# Reshaping a minibinder against an Amnibacterium repeat protein

The target is a tetratricopeptide repeat protein from Amnibacterium, possibly just one domain of it.

Target sequence: MSIEPALLDALEACHADREQGRSPAEAGFDALLERWPGHPGALEAVAEAYDEAGDLDRAIDGYRAALAGLDGTALRRCFLKLGDALRRAGRFQEAVEALETGLDEFPGSRSLRTFLALALHEQGRSDAALGLVLEVLVDPMPSPDLELFRAAVRHRAQGLFTRDRAA

The starting design was a 75-residue minibinder with three helices.

Starting sequence: MPKKKLSPATRRRVNRVLWALADVVDDPDATPEQRAAFREANREALGALYNADRYEGYSRADTVEDGILIILLLM

Predicted starting complex, target first:
């Protein structure tokens, strides 16, 4: 999705005010959403401003609202930002759910698997977290000599996922 | 050890590098040369991400340290 130049200019102006110490509301981020109601890029950018200001609940609401209208790389990033914000807010089950939904859409994403592993670890599901990290580490090994190693690591990861489900 | 403050502009710049790093890691066509160029171009920001626990009020400290370590093993 292309963001129109007027929206980009407005965002830049709001960020300049933020750098002067203003809150996101004082910098005009809420008014920006009135000018572009429902715009997924605007929703996500405003959510990020609140995230950076430490208002995680407001950020999370904005990221969720943006998801319906985003696609491609922007959608994957929004799932990452949402999952990360939920984890930092201590909302670990919601973080796992958001990142799993992201992985349904982007099943090859190593970044979504990495952030999911972090959320699972925070929940105490360390076997599942370790399994995801092992999968991410071995995926880019194209050598035929490493096929059995790759298979062995995948088998171990599945065993860890099985233990996590049985716990 | 005393923590350092990051300005809002610097924190935003560092966070943008985190999300760009995620894109590089997720790009199946990224070559080792492109990954090395990304690391070199973003050395300062990646250094801040490595040492996020040294910065006061940086709300990403837990995610940044663990996530960066995992992602760097992929690079």
């Amino acid at each position: 999705m292309s963001i129109e130049p007027a929206l980009l200019d407005a965002l830049e102006a709001c960020h300049a005010d933020r750098e002067q110490g203003r809150s996101p509301a004082e910098a005009g981020f809420d008014a920006l959403l009135e000018r572009w109601p429902g715009h997924p890029g605007a929703l996500e950018a405003v959510a990020e401003a609140y995230d950076e200001a430490g208002d995680l609940d407001r950020a999370i609401d904005g990221y969720r609202a943006a998801l319906a209208g985003l696609d491609g790389t922007a959608l994957r990033r929004c799932f990452l930002k949402l999952g990360d914000a939920l984890r930092r807010a201590g909302r670990f089950q919601e973080a796992v759910e958001a990142l799993e939904t992201g992985l349904d859409e982007f099943p090859g994403s190593r970044s979504l698997r990495t952030f999911l592993a972090l959320a699972l670890h925070e929940q105490g599901r360390s076997d599942a977290a370790l399994g995801l990290v092992l999968e991410v580490l071995v995926d880019p090994m194209p050598s035929p000599d490493l096929e059995l190693f790759r298979a062995a690591v995948r088998h171990r990861a599945q065993g860890l996922f099985t233990r996590d489900r049985a716990a | 050890m005393p923590k350092k403050k990051l300005s809002p502009a610097t924190r935003r710049r560092v966070n943008r590098v985190l999300w760009a790093l995620a894109d590089v890691v997720d790009d199946p066509d990224a070559t080792p040369e492109q990954r090395a160029a990304f690391r070199e171009a973003n050395r300062e920001a990646l250094g801040a991400l490595y040492n996020a626990d040294r910065y006061e009020g940086y709300s990403r400290a837990d995610t940044v340290e663990d996530g960066i370590l995992i992602i760097l093993l992929l690079m």

The site on the target is mostly helical. It runs from Glu12, His15, Glu19 and Glu52, across a basic stretch holding Arg76, Arg77 and Lys81, to a less polar surface around Thr114, Phe115, Leu118 and Leu137. All structures and outcomes here were computed, and none was measured. Each step introduced mutations into the running best, initially the starting design.

## Step 1: R35P+D62E

The binder's Arg35, in helix 2, sat near the like charge of the target's Arg110, while Asp62, in helix 3, had no steady contact. The variant's predicted hold on the target was looser than the running best's, and it was dropped.

No reliable pose emerged. Proline cannot donate a backbone hydrogen bond, so disruption of helix 2 may have outweighed any relief from repulsion, though D62E could also have contributed.

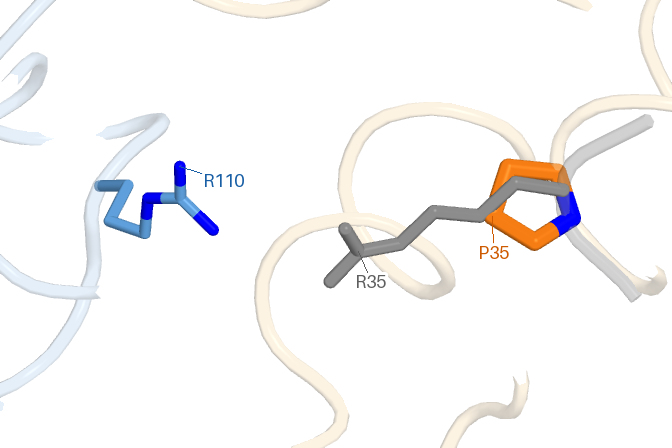
R35P near the target's Arg110, with the variant laid onto the earlier pose, the old side chain gray, the new one orange and target residues blue. Here and below, any dashes link polar atoms that lie close in one sampled model; the description keeps to bonds found in a majority of the models.

## Step 2: R12K+D23H

In binder helix 1, Arg12 lay against the target's His15 and Glu52 and paired with Glu19, while Asp23 formed salt bridges to the target's Arg76 and Arg77. The mutations were a large setback for predicted binding and were discarded.

The variant could not be placed with confidence. Histidine lacks the negative charge that suits two arginines, and lysine lacks arginine's broad hydrogen-bonding head; either loss might have mattered.

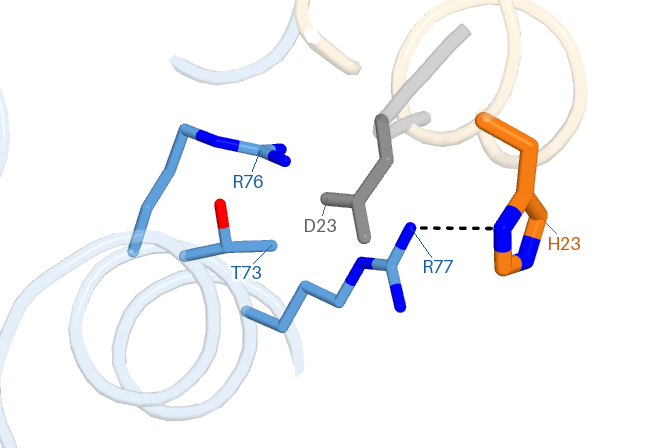
D23H with the target's Thr73, Arg76 and Arg77.

## Step 3: W19F+E65A

The binder's Trp19, in helix 1, covered the target's Arg77, Leu80, Lys81, Asp84 and Phe115. Glu65, in helix 3, had no consistent partner. The modelled complex was tighter, and this variant became the running best.

The pose shifted. Phe19 retained Arg77, Leu80 and Lys81, and Ala65 met Phe115. The binder's Val25 gained a backbone hydrogen bond to the target's Arg110, Asp62 paired with its Arg87, and Ile68 reached its Thr114. Two smaller side chains may have let the helices seat better, but their contributions were not separated.

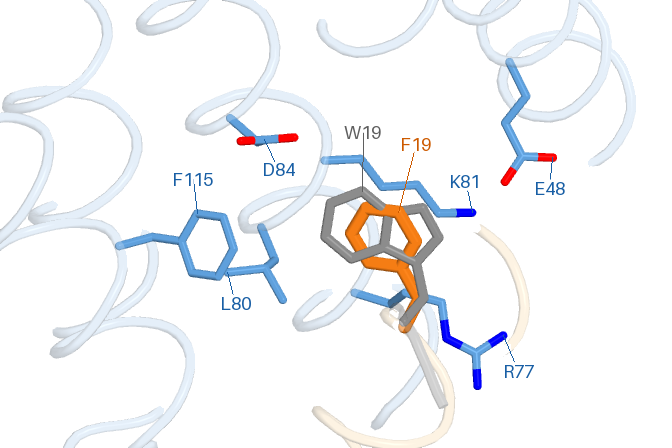
W19F among the target's Arg77, Leu80, Lys81, Asp84 and Phe115.

## Step 4: G47E+M75R

Gly47, in binder helix 2, made no lasting contact, and the terminal Met75 rested on the target's Pro140 and Met141. Predicted binding came out roughly level with the running best, which stayed in place.

Glu47 found no partner, while Arg75 hydrogen-bonded to the backbone of the target's Leu137. A polar contact may simply have compensated for the lost nonpolar ones.

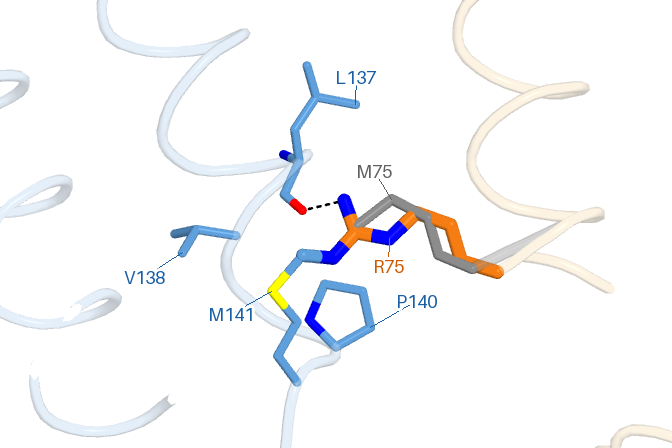
M75R beside the target's Leu137, Pro140 and Met141.

## Step 5: R12H+I68Q

The binder's Arg12 now hydrogen-bonded to the target's His15 and touched Glu52, while Ile68, in helix 3, leaned on the target's Thr114 and Val133. The prediction was a severe impairment, and neither mutation was kept.

No dependable pose was found. Histidine has less reach than arginine, and glutamine puts an amide where a hydrocarbon had fitted, so both were plausible causes.

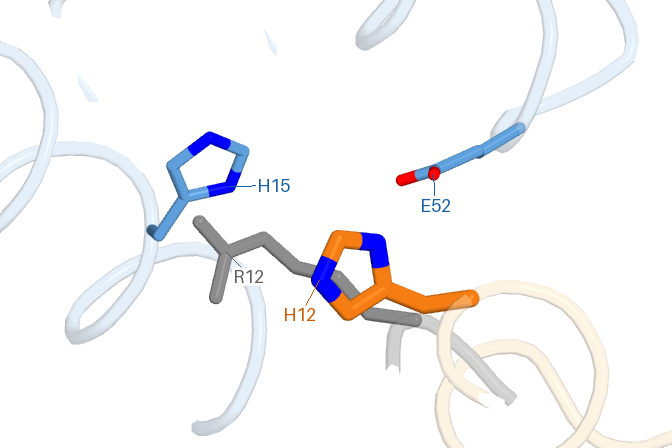
R12H with the target's His15 and Glu52.

## Step 6: D23Y+Y55F

The binder's Asp23 bridged the target's Arg76 and Arg77, and Tyr55, in a binder loop, contacted the target's Arg88. This pair was computed to be a major regression and was set aside.

The binder's placement was again uncertain. Y55F removed only a hydroxyl, whereas D23Y removed the charge behind both salt bridges, making it the likelier, though unproven, cause.

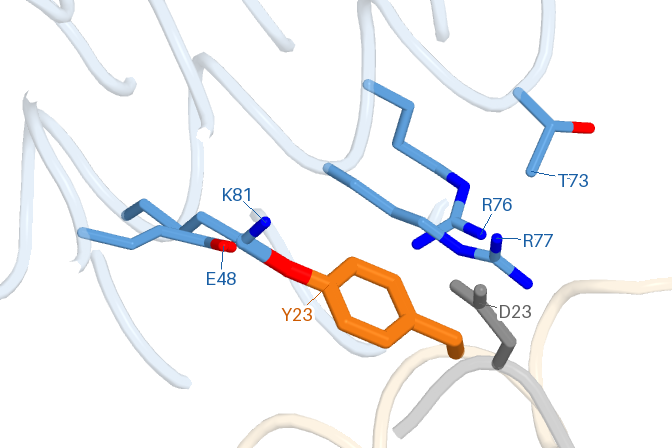
D23Y near the target's Thr73, Arg76 and Arg77.

## Step 7: A9K+T10E

Early in binder helix 1, Ala9 touched the target's Glu19, and Thr10 had no regular contact. The variant's predicted grip was firmer, and it took over as the running best.

Lys9 still lay against Glu19, without a salt bridge, and Glu10 stayed off the target. A positive charge near this acidic end of the site may have helped, as may glutamate's greater helix preference over threonine; the contacts did not settle it.

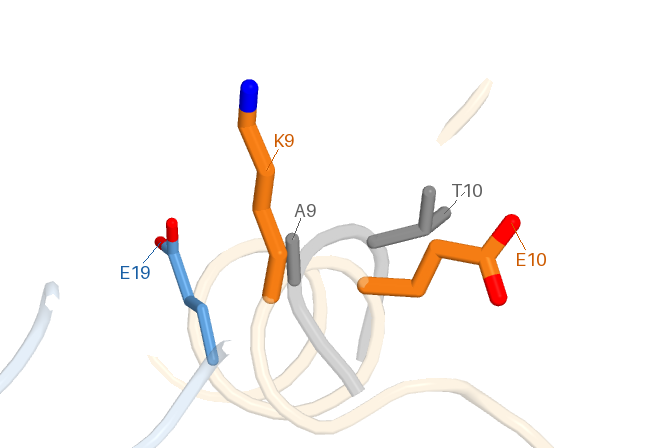
A9K+T10E beside the target's Glu19.

## Step 8: R12F+L72M

The binder's Arg12 lay along the target's His15 and Glu52, and Leu72, in helix 3, nestled against the target's Arg110, Val136 and Leu137. The mutations set predicted binding back sharply and were rejected.

Phe12 kept only His15, and Met72 lost Leu137. The binder's Leu69 gained the target's Phe115, but Arg11, Ala61 and Met75 came away from the target's Glu52, Leu118 and Pro140, respectively. Both ends of the interface seemed to have loosened, perhaps because phenylalanine suits acidic surroundings poorly and methionine lacks leucine's branched shape.

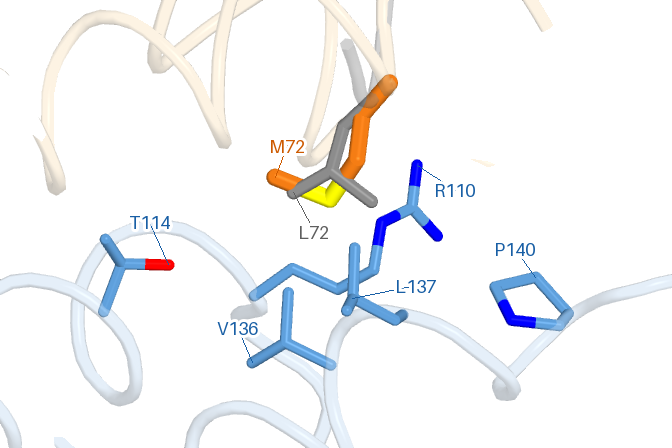
L72M with the target's Arg110, Val136 and Leu137.

## Step 9: E44D+G67R

Neither Glu44, in binder helix 2, nor Gly67, in helix 3, touched the target consistently. The modelled complex was much tighter, and both mutations were carried into the new running best.

Asp44 and Arg67 made no steady contacts either, so the interface did not explain the gain. Replacing a glycine within a helix often stabilizes it, and might have steadied helix 3, but G67R was never tried alone.

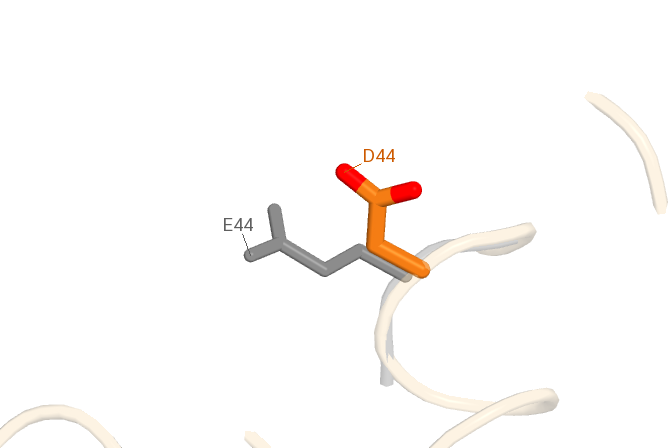
E44D, with no target residue close enough to be drawn.

## Step 10: F19M+L69I

The binder's Phe19 sat against the target's Arg77, Leu80 and Lys81, and Leu69, in helix 3, against the target's Ser111 and Thr114. Predicted binding fell far below the running best, which was retained.

Met19 kept the same neighbors, while Ile69 exchanged Ser111 for Phe115. The binder's Lys9 gained a backbone hydrogen bond to the target's Glu19, but Arg12 lost a salt bridge to the target's Glu12 and Ala65 left its Leu118. A flexible chain replacing a rigid ring, or branching near the helix backbone, may have spoiled the fit.

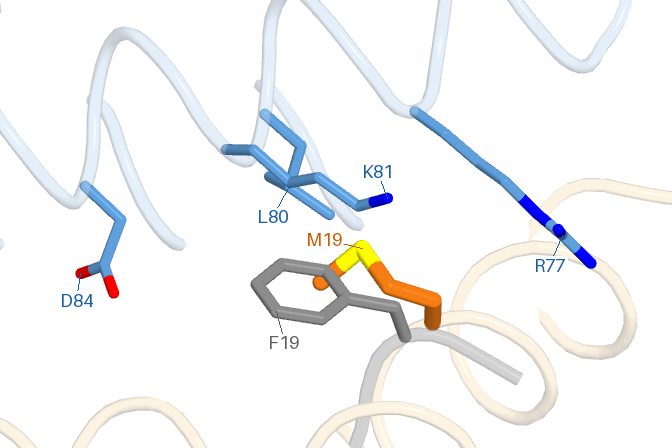
F19M among the target's Arg77, Leu80, Lys81 and Asp84.

## Step 11: K9R+F19R

The binder's Lys9 contacted the target's Glu19, and Phe19 covered the target's Arg77, Leu80 and Lys81. The forecast was heavily impaired binding, so the variant went no further.

Arg9 paired with Glu19, Arg19 paired with the target's Glu48, and the binder's Asn15 hydrogen-bonded to the target's Glu52. However, Arg19 left Arg77 and Leu80 and sat near Lys81's positive charge, while the binder's Ala65 lost the target's Leu118. The new polar links apparently could not repay the repulsion and lost packing.

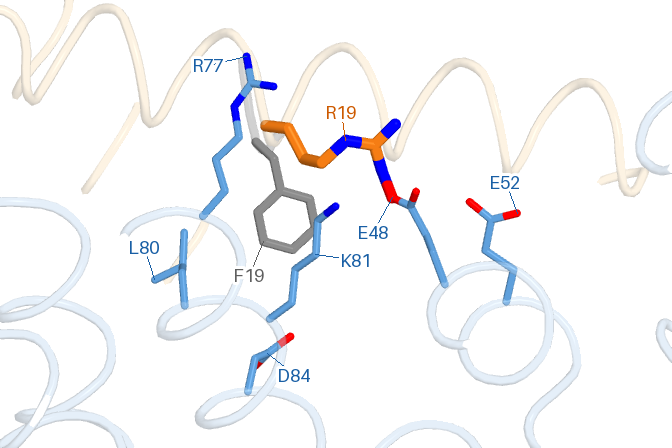
F19R with the target's Glu48, Arg77, Leu80 and Lys81.

## Step 12: K9Y+N15V

In binder helix 1, Lys9 met the target's Glu19 and Asn15 only grazed the target's Glu52. The computed result was a regression, and the running best stood.

Tyr9 stayed against Glu19, joined by the binder's Pro8. Val15 had no steady partner, and the binder's Ala65 again lost the target's Leu118. Removing a positive charge and a polar group near glutamates may have been the cost.

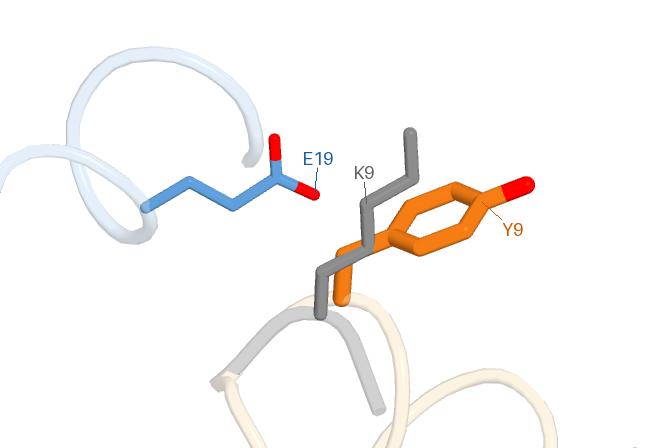
K9Y beside the target's Glu19.

## Step 13: F19I+D26A

The binder's Phe19 still lay on the target's Arg77, Leu80 and Lys81. Asp26, further along helix 1, paired with the target's Arg76 and hydrogen-bonded to Ser109, Ser111 and the backbone of Arg110 and Ser111. The predicted hold was far looser, and the variant was abandoned.

It had no trustworthy pose. Alanine's side chain can make none of those polar bonds, a likely source of damage, although the ring at position 19 was lost too.

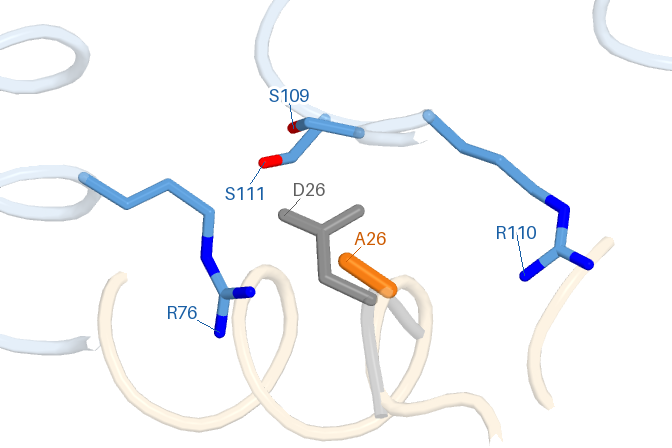
D26A, laid onto the earlier pose, with the target's Arg76, Ser109, Arg110 and Ser111.

## Step 14: D23W+L72I

The binder's Asp23 paired with the target's Arg76 and Arg77, and Leu72 touched the target's Arg110, Val136 and Leu137. The mutations were a setback for predicted binding and were not adopted.

Trp23 rested on the target's Thr73 with no salt bridges, and Ile72 lost Leu137. The binder's Phe19 slipped off Arg77, while Arg35 moved away from Arg110. Since a pose survived with tryptophan, lost charge seemed a better explanation than bulk for the trouble at position 23.

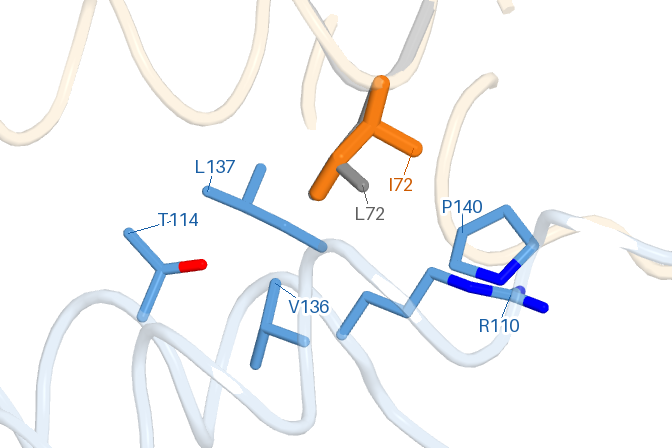
L72I with the target's Arg110, Val136 and Leu137.

## Step 15: R12Q+L72F

The binder's Arg12 paired with the target's Glu12, hydrogen-bonded to His15 and touched Glu52; Leu72 held its contacts with the target's Arg110, Val136 and Leu137. The complex was predicted to be looser, leaving the running best unchanged.

Gln12 preserved the hydrogen bond and the Glu52 contact, but not the salt bridge. Phe72, like methionine and isoleucine before it, missed Leu137, and the binder's Ile68 lost the target's Val133. Leucine's particular shape appeared to suit this patch.

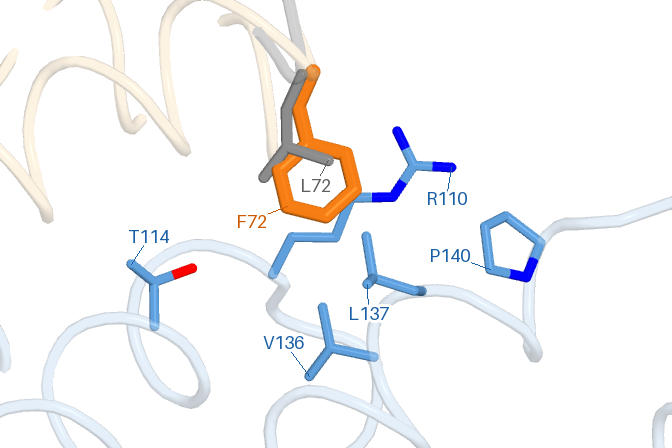
L72F with the target's Arg110, Val136 and Leu137.

## Step 16: R12Q+A65L

The binder's Arg12 engaged the target's Glu12, His15 and Glu52 as before, and Ala65 touched the target's Phe115 and Leu118. Predicted binding was about on a par with the running best, which was not replaced.

Gln12 behaved as in step 15, and Leu65 added the target's Thr114. The binder's Phe19 and Leu69 reached Phe115 and Ala61 reached the target's Glu122, while Val25 and Arg35 drew back from the target's Arg110. Either glutamine was tolerated, implicating L72F in step 15, or the added packing offset its cost.

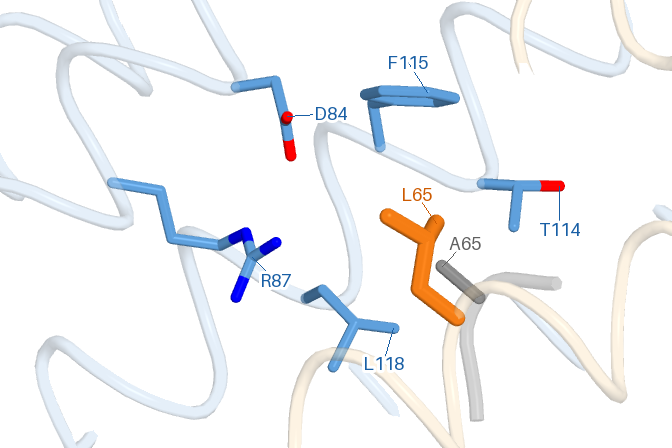
A65L with the target's Thr114, Phe115 and Leu118.

## What this target wants from a binder

The best design came from step 9 and carried A9K+T10E+W19F+E44D+E65A+G67R. It had a confidently modelled interface and was predicted to bind far better than the start.

Final sequence: MPKKKLSPKERRRVNRVLFALADVVDDPDATPEQRAAFREANRDALGALYNADRYEGYSRADTVADRILIILLLM

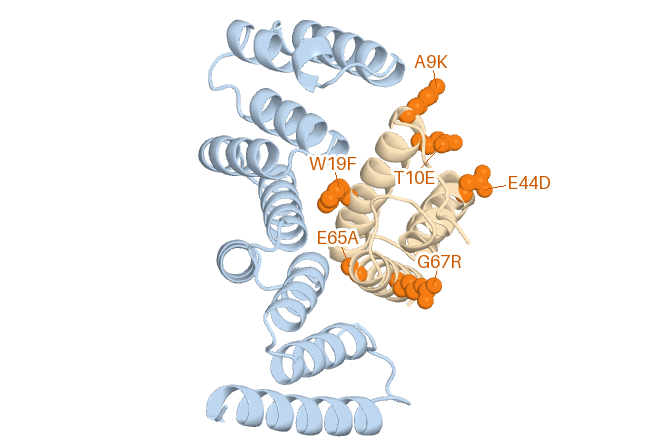
The whole final complex, with the target pale blue, the binder pale orange and side chains that differ from the start as orange spheres.

Every mutation was tested in a pair, so individual preferences remain inferences. On binder helix 1, the predictions favor aspartates at 23 and 26, facing the target's Arg76, Arg77 and the Ser109 to Ser111 segment, and phenylalanine at 19 over its Leu80. Toward the target's acidic end they favor lysine at 9 and arginine at 12, where glutamine may be passable.

On binder helix 3, they favor a nonpolar face along the target's surface from Thr114 to Leu137: alanine or perhaps leucine at 65, isoleucine at 68, and leucine at 69 and 72. Positions off the interface deserve attention too, since the largest predicted gain came from mutations at 44 and 67.

The predictions argue against neutralizing either helix 1 aspartate, placing a positive charge at 19, introducing proline into helix 2, or assuming that one hydrophobic side chain can stand in for another.